User: An arginine sits in a loop at this site on Butyrophilin-like protein 1 from Cricetulus griseus, and my binder is an antibody Fv.

Target: MHIRWYRARLTPAVLVFHDGQEQGDVQMPEYRGRTRLVRDAIATGDVTLQIQQVQASDDGLYHCQVTHGFTSQEAVIELCVKGM

Starting design: VH: QVQLKQSGAELVRPGASVKLSCKASGYTFTSHLLNWLKKRPGQGLEWIARIEPKIDFVYYNENFKDKATLTAEKSSSNVYMQLSSLTSEDSAVYFCARETVVDEEDGPDELDVWGTGTTVTVSS VL: DIVMTQSQKFMSTSGGDRVSITCKTSQNIYNYLAWFQQKPGQSPKLLIYSASNRHTGVSDRFTGSGSGTEFIFTISYAQSEDLADYFCHQPFLSPLTFGAGTKLELK

Structure prediction before any mutation:
Amino acid sequence: MHIRWYRARLTPAVLVFHDGQEQGDVQMPEYRGRTRLVRDAIATGDVTLQIQQVQASDDGLYHCQVTHGFTSQEAVIELCVKGM
Amino acid sequence: QVQLKQSGAELVRPGASVKLSCKASGYTFTSHLLNWLKKRPGQGLEWIARIEPKIDFVYYNENFKDKATLTAEKSSSNVYMQLSSLTSEDSAVYFCARETVVDEEDGPDELDVWGTGTTVTVSS
Amino acid sequence: DIVMTQSQKFMSTSGGDRVSITCKTSQNIYNYLAWFQQKPGQSPKLLIYSASNRHTGVSDRFTGSGSGTEFIFTISYAQSEDLADYFCHQPFLSPLTFGAGTKLELK
Repeated sequence: MHIRWYRARLTPAVLVFHDGQEQGDVQMPEYRGRTRLVRDAIATGDVTLQIQQVQASDDGLYHCQVTHGFTSQEAVIELCVKGM
Repeated sequence: QVQLKQSGAELVRPGASVKLSCKASGYTFTSHLLNWLKKRPGQGLEWIARIEPKIDFVYYNENFKDKATLTAEKSSSNVYMQLSSLTSEDSAVYFCARETVVDEEDGPDELDVWGTGTTVTVSS
Repeated sequence: DIVMTQSQKFMSTSGGDRVSITCKTSQNIYNYLAWFQQKPGQSPKLLIYSASNRHTGVSDRFTGSGSGTEFIFTISYAQSEDLADYFCHQPFLSPLTFGAGTKLELK
């Protein structure tokens, strides 16, 4: 199973999960230490990204691509970061 | 100078397989994604797949998952595409193309460098 | 899959005129649209990215506009070196898709 969360560009990514491990080498530095893939959701088939300490720059579109063998699914969600 | 050099034209029989190559030079091979695309006359380009050499992962178009297999050889900076079970529908020009940030602004990666194309002709 | 539609297969120019090509998409792709030029026997060349931004070294005669589902590519005054196939491309969602192209011909 391969999971990629990304913004405008596939690489560097917001979070990559591949072969049972997160892939820090392809992750954007500004997301390192702030992102977590919910692993219990993976076991049930749900994919959830957690972003800690949300910043104004985190506002916008996020793509999620999930690949099982040769089958891929992709969805786009919008994160709205409200001001004060 | 960034270049993608593609292998020469192929004339093949129906049912056979062919392996096309794309050699990258002028940049760090593992820093960019490479794509393969198909062009037939009178039709738009069709995206076949992309490979991320850094983690050795391939993103396939569902329509090509049973037709194409991409591999990378990091030591030689080559990407290969094998096409299997060839039919006349596979006769086309095949391009490899590199993705990168076109400038330093936030935006999608674009296909900025292309190979010259490889013509595959499937005949009986 | 995001369908990219260029309704004009051919366009003619007498030279010096303004040429506009439309690309419609089957869903909102925001500004994630590129325009390419391809001459016979050559590889595609990126002209416009992000709907309206000119790639480095591209003549200011080429412009792009639009967002969402409708995009326009314009050559402000066409010259003989502009005779080519022009197609739109979306890098928004996999699978990547392309317009069928519009061939600009000399009248």

How does the antibody meet that arginine and its surroundings?

Model: All structures and outcomes here are computed predictions, judged at the interface, rather than measurements. H: and L: mark the heavy and light chains, target residues have no prefix, and numbering runs sequentially along each chain.

Arg9 lies against H:Val101 and H:Asp109 of CDR-H3. In CDR-H2, H:Glu52 forms a salt bridge with Arg4 and H:Phe57 covers His2, His18 and Thr67. CDR-L3 meets the strands bearing His63, Glu74 and Val76. Each variant is compared with the incumbent, the best design so far.

User: Is the H:Pro108Ser + L:Pro91Tyr variant predicted to be the better binder here?

Model: No, predicted worse. H:Pro108 only grazes Ala8 and Arg9, and L:Pro91 has no stable target contact. The variant cannot be placed reliably, so contacts don't explain the loss. Either proline may help shape its loop.

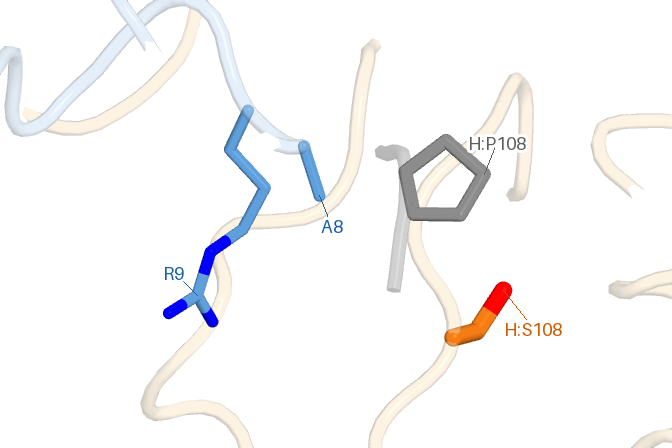
H:Pro108Ser overlaid on the earlier pose, with the old side chain gray, the new one orange, and target Ala8 and Arg9 blue. Here and below, any dashes link polar atoms that lie close in one sampled model; some don't hold up in repeat predictions, and the text doesn't count them.

User: Which better describes H:Pro108Lys: stronger than the incumbent, or weaker?

Model: Neither; it is predicted to bind equivalently. Lysine brushes Ala8 and loses proline's faint contact with Arg9. This CDR-H3 position seems to tolerate a long, charged side chain without profiting from it. The starting design stays.

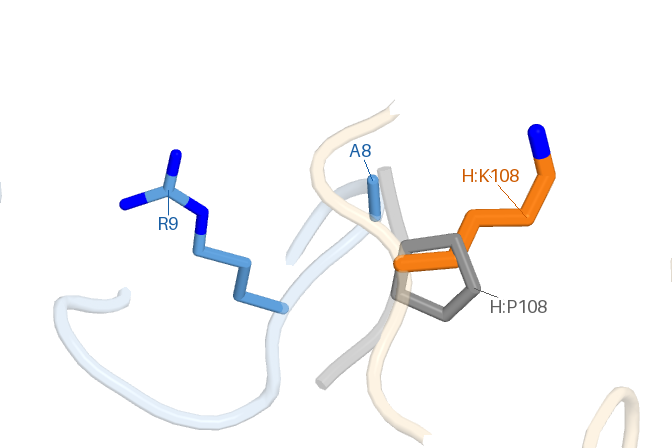
H:Pro108Lys beside target Ala8 and Arg9.

User: Would ordering H:Glu99Asn give me a better binder than I have now?

Model: Yes, a better binder by prediction, and it becomes the incumbent. Both side chains only skim Leu10, so the effect looks indirect. H:Asp109 gains a hydrogen bond to the Leu10 backbone, H:Ile55 meets His18 and H:Tyr59 meets Ser72, while H:Tyr59 loses its bond to Arg4 and H:Lys65 leaves Phe70. Removing a charge from the acidic CDR-H3 may let it settle differently.

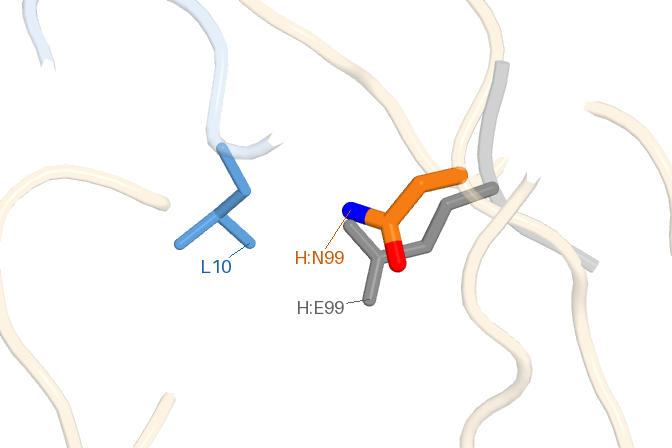
H:Glu99Asn near target Leu10.

User: Could H:Phe57His + H:Asp109Tyr weaken the interaction with the target?

Model: Yes, it is predicted to weaken it greatly, leaving no dependable pose. Histidine puts a smaller, more polar ring where phenylalanine covers His2, His18 and Thr67. Tyrosine replaces an aspartate that rests against Arg9 and bonds to the Leu10 backbone. Either edit could be responsible.

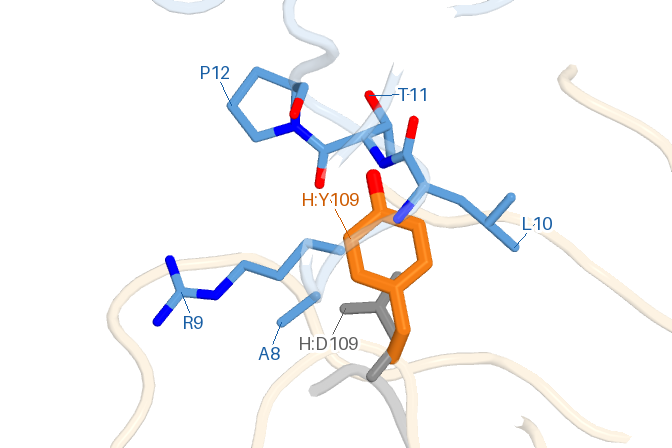
H:Asp109Tyr overlaid on the earlier pose, with the target stretch from Ala8 to Pro12.

User: Is H:Pro108Ala + H:Asp109Tyr predicted to be the better binder?

Model: No, predicted worse. In the incumbent, proline sits against Ala8, which alanine hardly reaches. Tyrosine keeps neither of aspartate's contacts with Arg9 and Leu10, and H:Val101 and H:Gly107 also release Arg9. L:Tyr32 gains packing and a hydrogen bond at His63, apparently too little to offset the loosened CDR-H3.

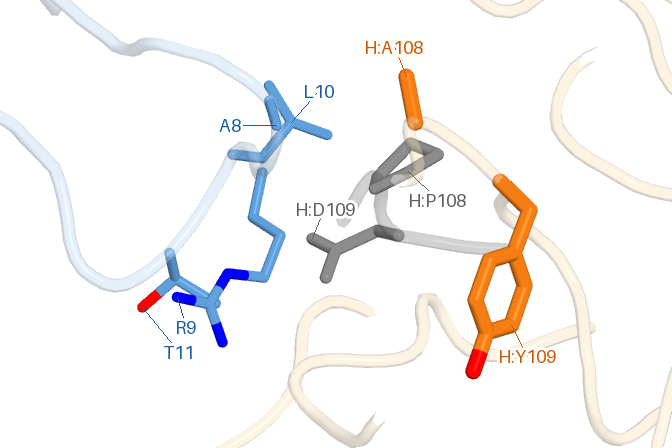
H:Pro108Ala + H:Asp109Tyr with target Ala8, Arg9, Leu10 and Thr11.

User: Is H:Pro108Ile + L:Phe92Leu a stronger binder than the incumbent, or a weaker one?

Model: A much weaker one in the predictions, with no reliable placement. L:Phe92 lays its ring against His63 and Val76 while its backbone bonds to His63. Leucine is hydrophobic but lacks that flat face. The proline against Ala8 goes too, so the cause is unresolved.

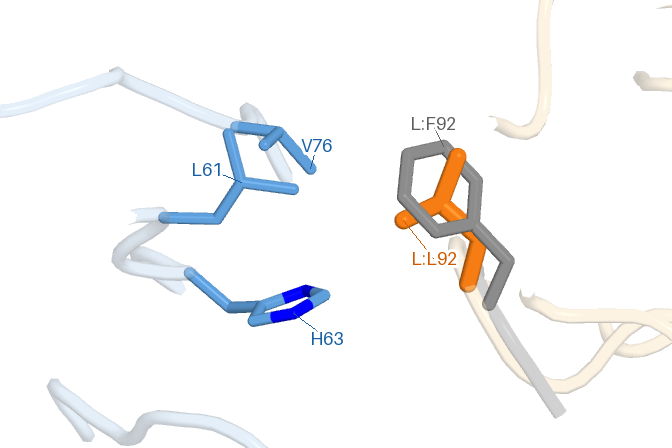
L:Phe92Leu with target Leu61, His63 and Val76.

User: Would ordering L:Ser94Ala give me a better binder?

Model: No, an equivalent one is expected, so serine stays. Alanine keeps the backbone hydrogen bond to Glu74 and replaces the hydroxyl's bond with packing, which may suffice. The heavy chain loses contacts with Arg9, Leu10 and Thr11, without evident net cost.

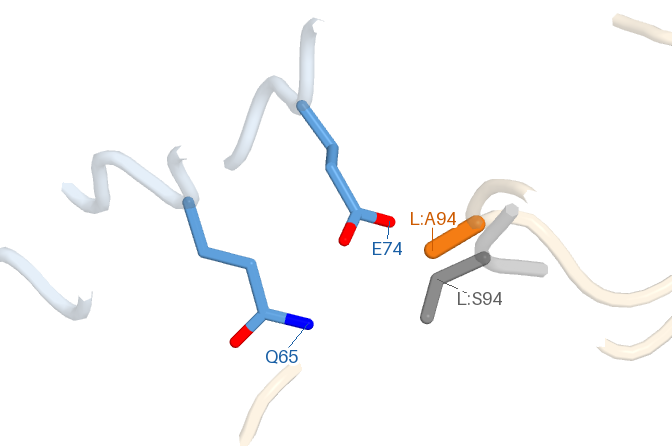
L:Ser94Ala beside target Gln65 and Glu74.

User: Could L:Phe92Val weaken the interaction?

Model: Yes, predicted binding falls sharply, and no trustworthy pose emerges. This single edit isolates the phenylalanine's importance. Short, branched valine probably cannot span His63 and Val76 as the ring does, which suggests that hydrophobicity alone is insufficient here.

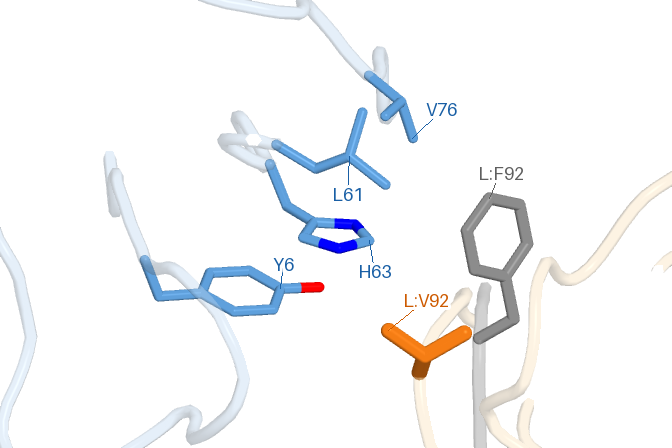
L:Phe92Val with target Tyr6, Leu61, His63 and Val76.

User: Is L:Phe92Arg + L:Leu93Asn predicted to bind better?

Model: No, predicted far worse, with its placement uncertain. Both original side chains lean on Val76, with L:Phe92 also on His63 and L:Leu93 on Glu74. Charged and polar replacements plausibly suit that valine's nonpolar surface poorly, though their effects cannot be separated.

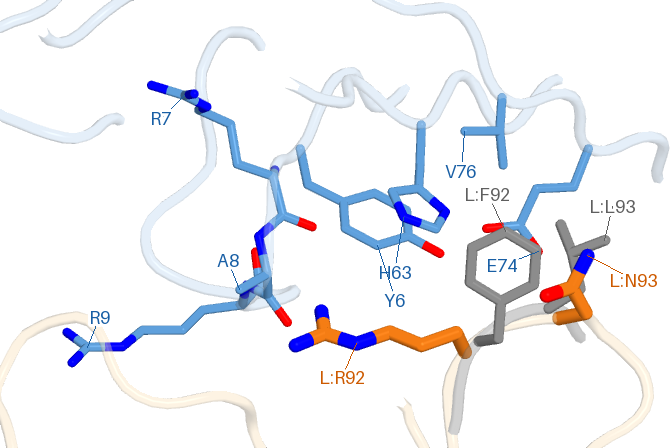
L:Phe92Arg + L:Leu93Asn overlaid on the earlier pose, near target His63, Glu74 and Val76.

User: Which describes H:Ile55Asn + H:Gly107Gln: stronger or weaker?

Model: Much weaker, as modelled, and without a convincing pose. H:Ile55 holds His18 through packing and a backbone hydrogen bond, while the H:Gly107 backbone bonds to Arg9. Asparagine gives up hydrophobic surface, and glutamine may resist a turn that glycine allows. Either could matter.

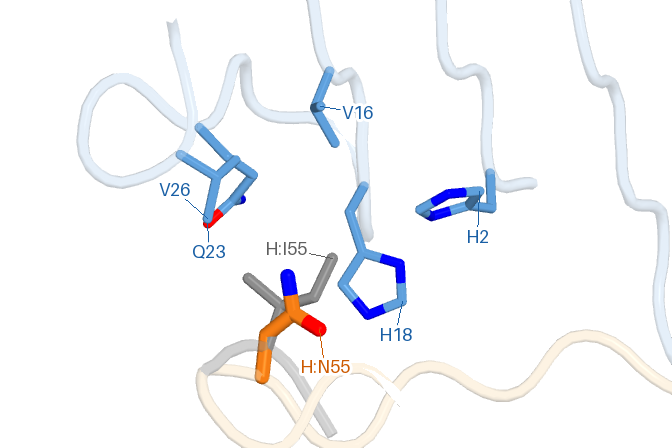
H:Ile55Asn overlaid on the earlier pose, near target Val16, His18 and Gln23.

User: Would ordering H:Tyr59Phe improve on what I have?

Model: No, its predicted binding is equivalent, and the incumbent stays. Both rings lie against Gln65 and Ser72, so the hydroxyl appears dispensable at this CDR-H2 position. Elsewhere, L:Leu93 slips off Val76.

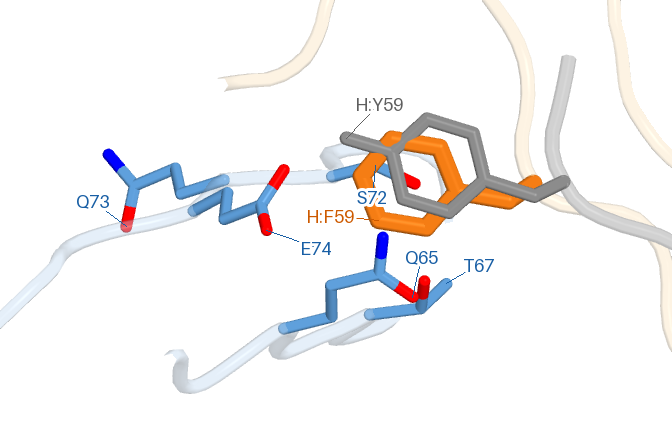
H:Tyr59Phe with target Gln65, Thr67 and Ser72.

User: Could H:Lys54Arg + L:Pro91Asn weaken the interaction?

Model: Unlikely; it is predicted to strengthen it, and both edits carry forward. Lysine rests against Asp25 and Val26. Arginine, with its broad guanidinium group, keeps Val26, forms a salt bridge with Asp25 and hydrogen-bonds to Gln23. H:Asp109 gains a backbone bond with Ala8 and L:Tyr32 meets His63, while H:Leu33 leaves Thr11. L:Asn91, like proline, makes no lasting target contact but could alter its loop, so the credit belongs to the pair.

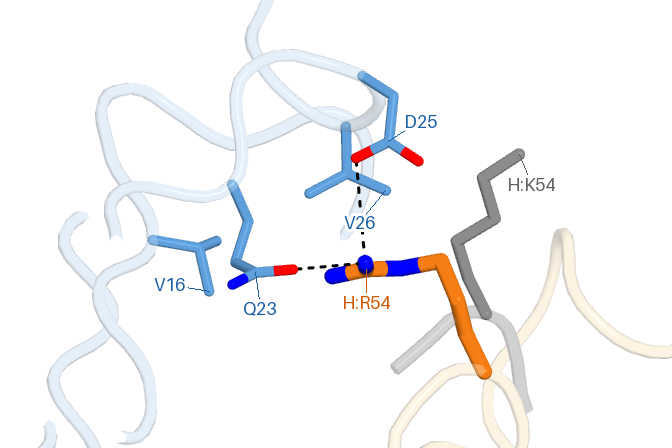
H:Lys54Arg with target Gln23, Asp25 and Val26.

User: Is H:Tyr59Ser + L:Pro95Lys predicted to be the better binder?

Model: Yes, predicted far better, making it the incumbent. Serine trades ring packing against Gln65 and Ser72 for a hydrogen bond to Gln65, which may suit this polar patch. Lysine just reaches Glu74, where proline has no persistent contact.

H:Leu33 regains Thr11, the H:Ile55 backbone bonds to His18 and H:Tyr60 meets Phe70. Meanwhile, H:Arg54 loses its bonds to Gln23 and Asp25, and H:Asp109 its bond with Ala8, suggesting a broader resettling.

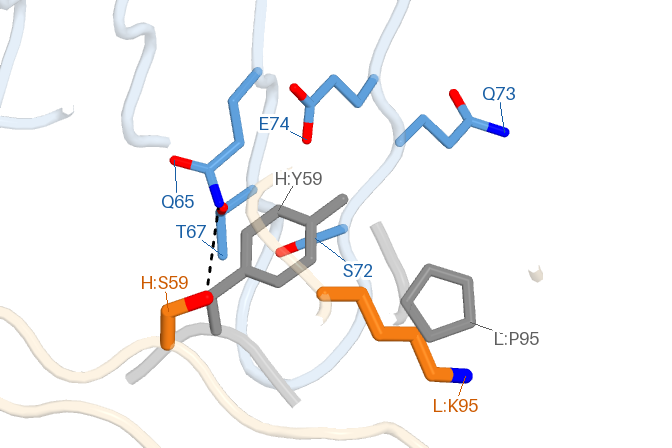
H:Tyr59Ser + L:Pro95Lys with target Gln65, Ser72 and Glu74.

User: Is H:Phe57Lys + H:Pro108Met stronger than that incumbent, or weaker?

Model: Far weaker by prediction, with no settled pose. Flexible, charged lysine is probably a poor substitute for the ring across His2, His18 and Thr67, although methionine also replaces the proline against Ala8. Both variants that remove H:Phe57 fare badly, but neither isolates it.

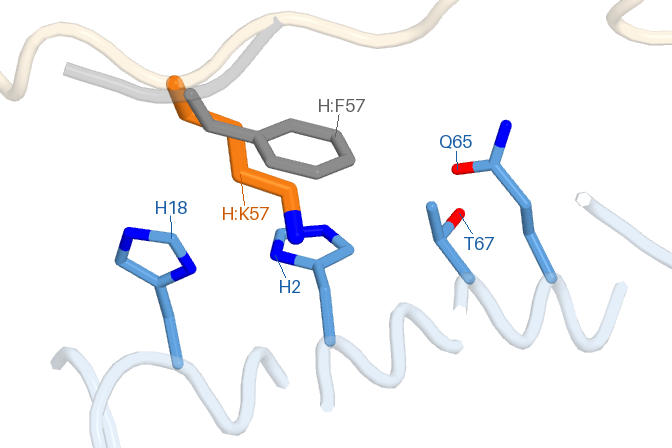
H:Phe57Lys overlaid on the earlier pose, with target His2, His18, Gln65 and Thr67.

User: Would ordering L:Phe92Tyr + L:Ser94Gly give me a better binder?

Model: No, a much worse one is predicted. Tyrosine keeps His63 and Val76 but loses the incumbent's contact with Leu61. Glycine retains backbone bonds to Tyr6 and Glu74, but loses serine's packing against Leu10 and side-chain bonds to Gln65 and Glu74. CDR-H3 also sheds contacts with Ala8 and Arg9. The added hydroxyl, a more flexible CDR-L3, or both may be responsible.

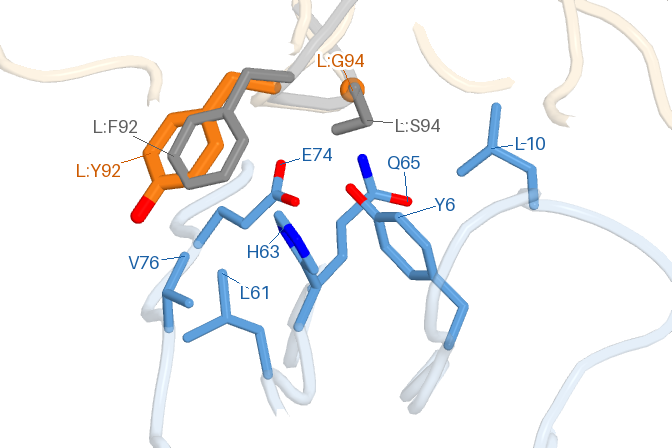
L:Phe92Tyr + L:Ser94Gly with target Leu61, His63, Gln65, Glu74 and Val76.

User: Could H:Arg50Asp + H:Asp109Ser weaken the interaction?

Model: Yes, it is expected to weaken it. H:Arg50 lies against Leu10, which the shorter aspartate scarcely reaches. H:Asp109 now forms a salt bridge with Arg9, which neutral serine only grazes. H:Glu52 picks up Thr11 and Val26, but H:Ile55 loses its packing against His18. Lost reach and lost charge pairing are both plausible causes.

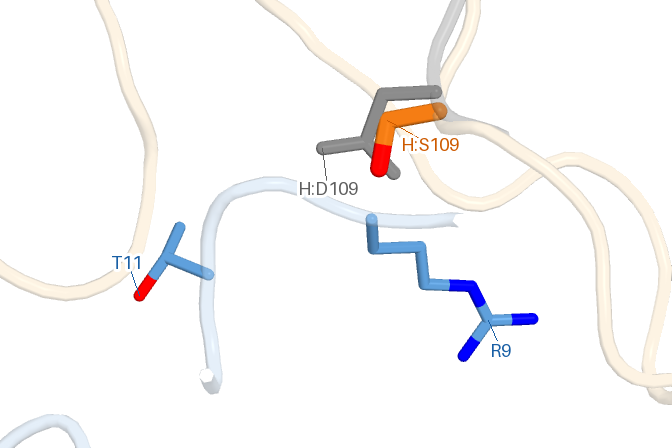
H:Asp109Ser beside target Arg9 and Thr11.

User: Is H:Ser59Tyr predicted to be the better binder here?

Model: No, predicted worse. The ring returns to Gln65 and Ser72 at the expense of the hydrogen bond to Gln65. Because L:Lys95 remains, this shows that serine itself helps in this background, though it doesn't settle what the lysine adds.

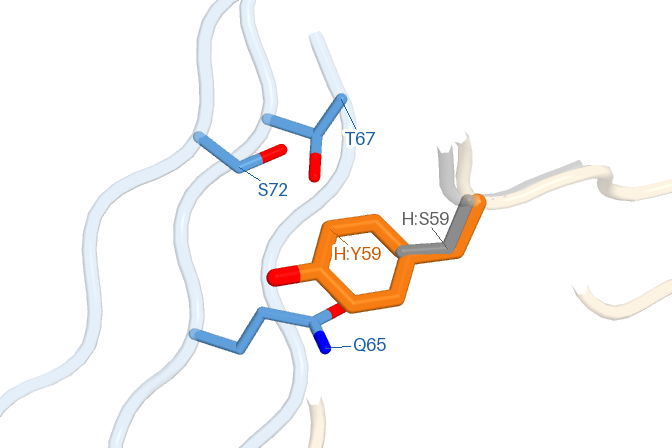
H:Ser59Tyr with target Gln65, Thr67 and Ser72.

User: Which design is best overall?

Model: The one carrying H:Lys54Arg + H:Tyr59Ser + H:Glu99Asn + L:Pro91Asn + L:Pro95Lys. It is predicted to bind far better than the start, with a confidently modelled interface.

Final design: VH: QVQLKQSGAELVRPGASVKLSCKASGYTFTSHLLNWLKKRPGQGLEWIARIEPRIDFVSYNENFKDKATLTAEKSSSNVYMQLSSLTSEDSAVYFCARNTVVDEEDGPDELDVWGTGTTVTVSS VL: DIVMTQSQKFMSTSGGDRVSITCKTSQNIYNYLAWFQQKPGQSPKLLIYSASNRHTGVSDRFTGSGSGTEFIFTISYAQSEDLADYFCHQNFLSKLTFGAGTKLELK

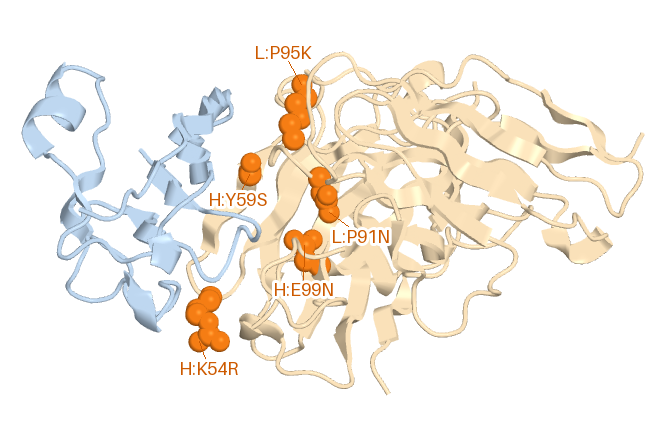
The whole final complex, with the target pale blue, the binder pale orange and side chains that differ from the start as orange spheres.

User: What does this target want from a binder?

Model: The predictions favor L:Phe92 across Leu61, His63 and Val76, and small, polar H:Ser59 bonding to Gln65. They also favor neutral H:Asn99 over glutamate, although it hardly contacts the target. Single edits support all three.

Paired edits suggest keeping aromatic H:Phe57 and hydrophobic H:Ile55 around His18, long H:Arg50 against Leu10, and acidic H:Asp109 at Arg9, which the CDR-H3 backbone also holds. H:Arg54 and L:Asn91 are favored together, and L:Lys95 alongside H:Ser59. L:Ser94 bonds to Glu74 and tolerates alanine in an earlier background, as H:Pro108 tolerates lysine.

The predictions argue against shrinking L:Phe92 to valine or restoring tyrosine in place of H:Ser59. Less directly, they discourage other replacements of either interface phenylalanine, glycine in place of L:Ser94, and removing the negative charge that faces Arg9.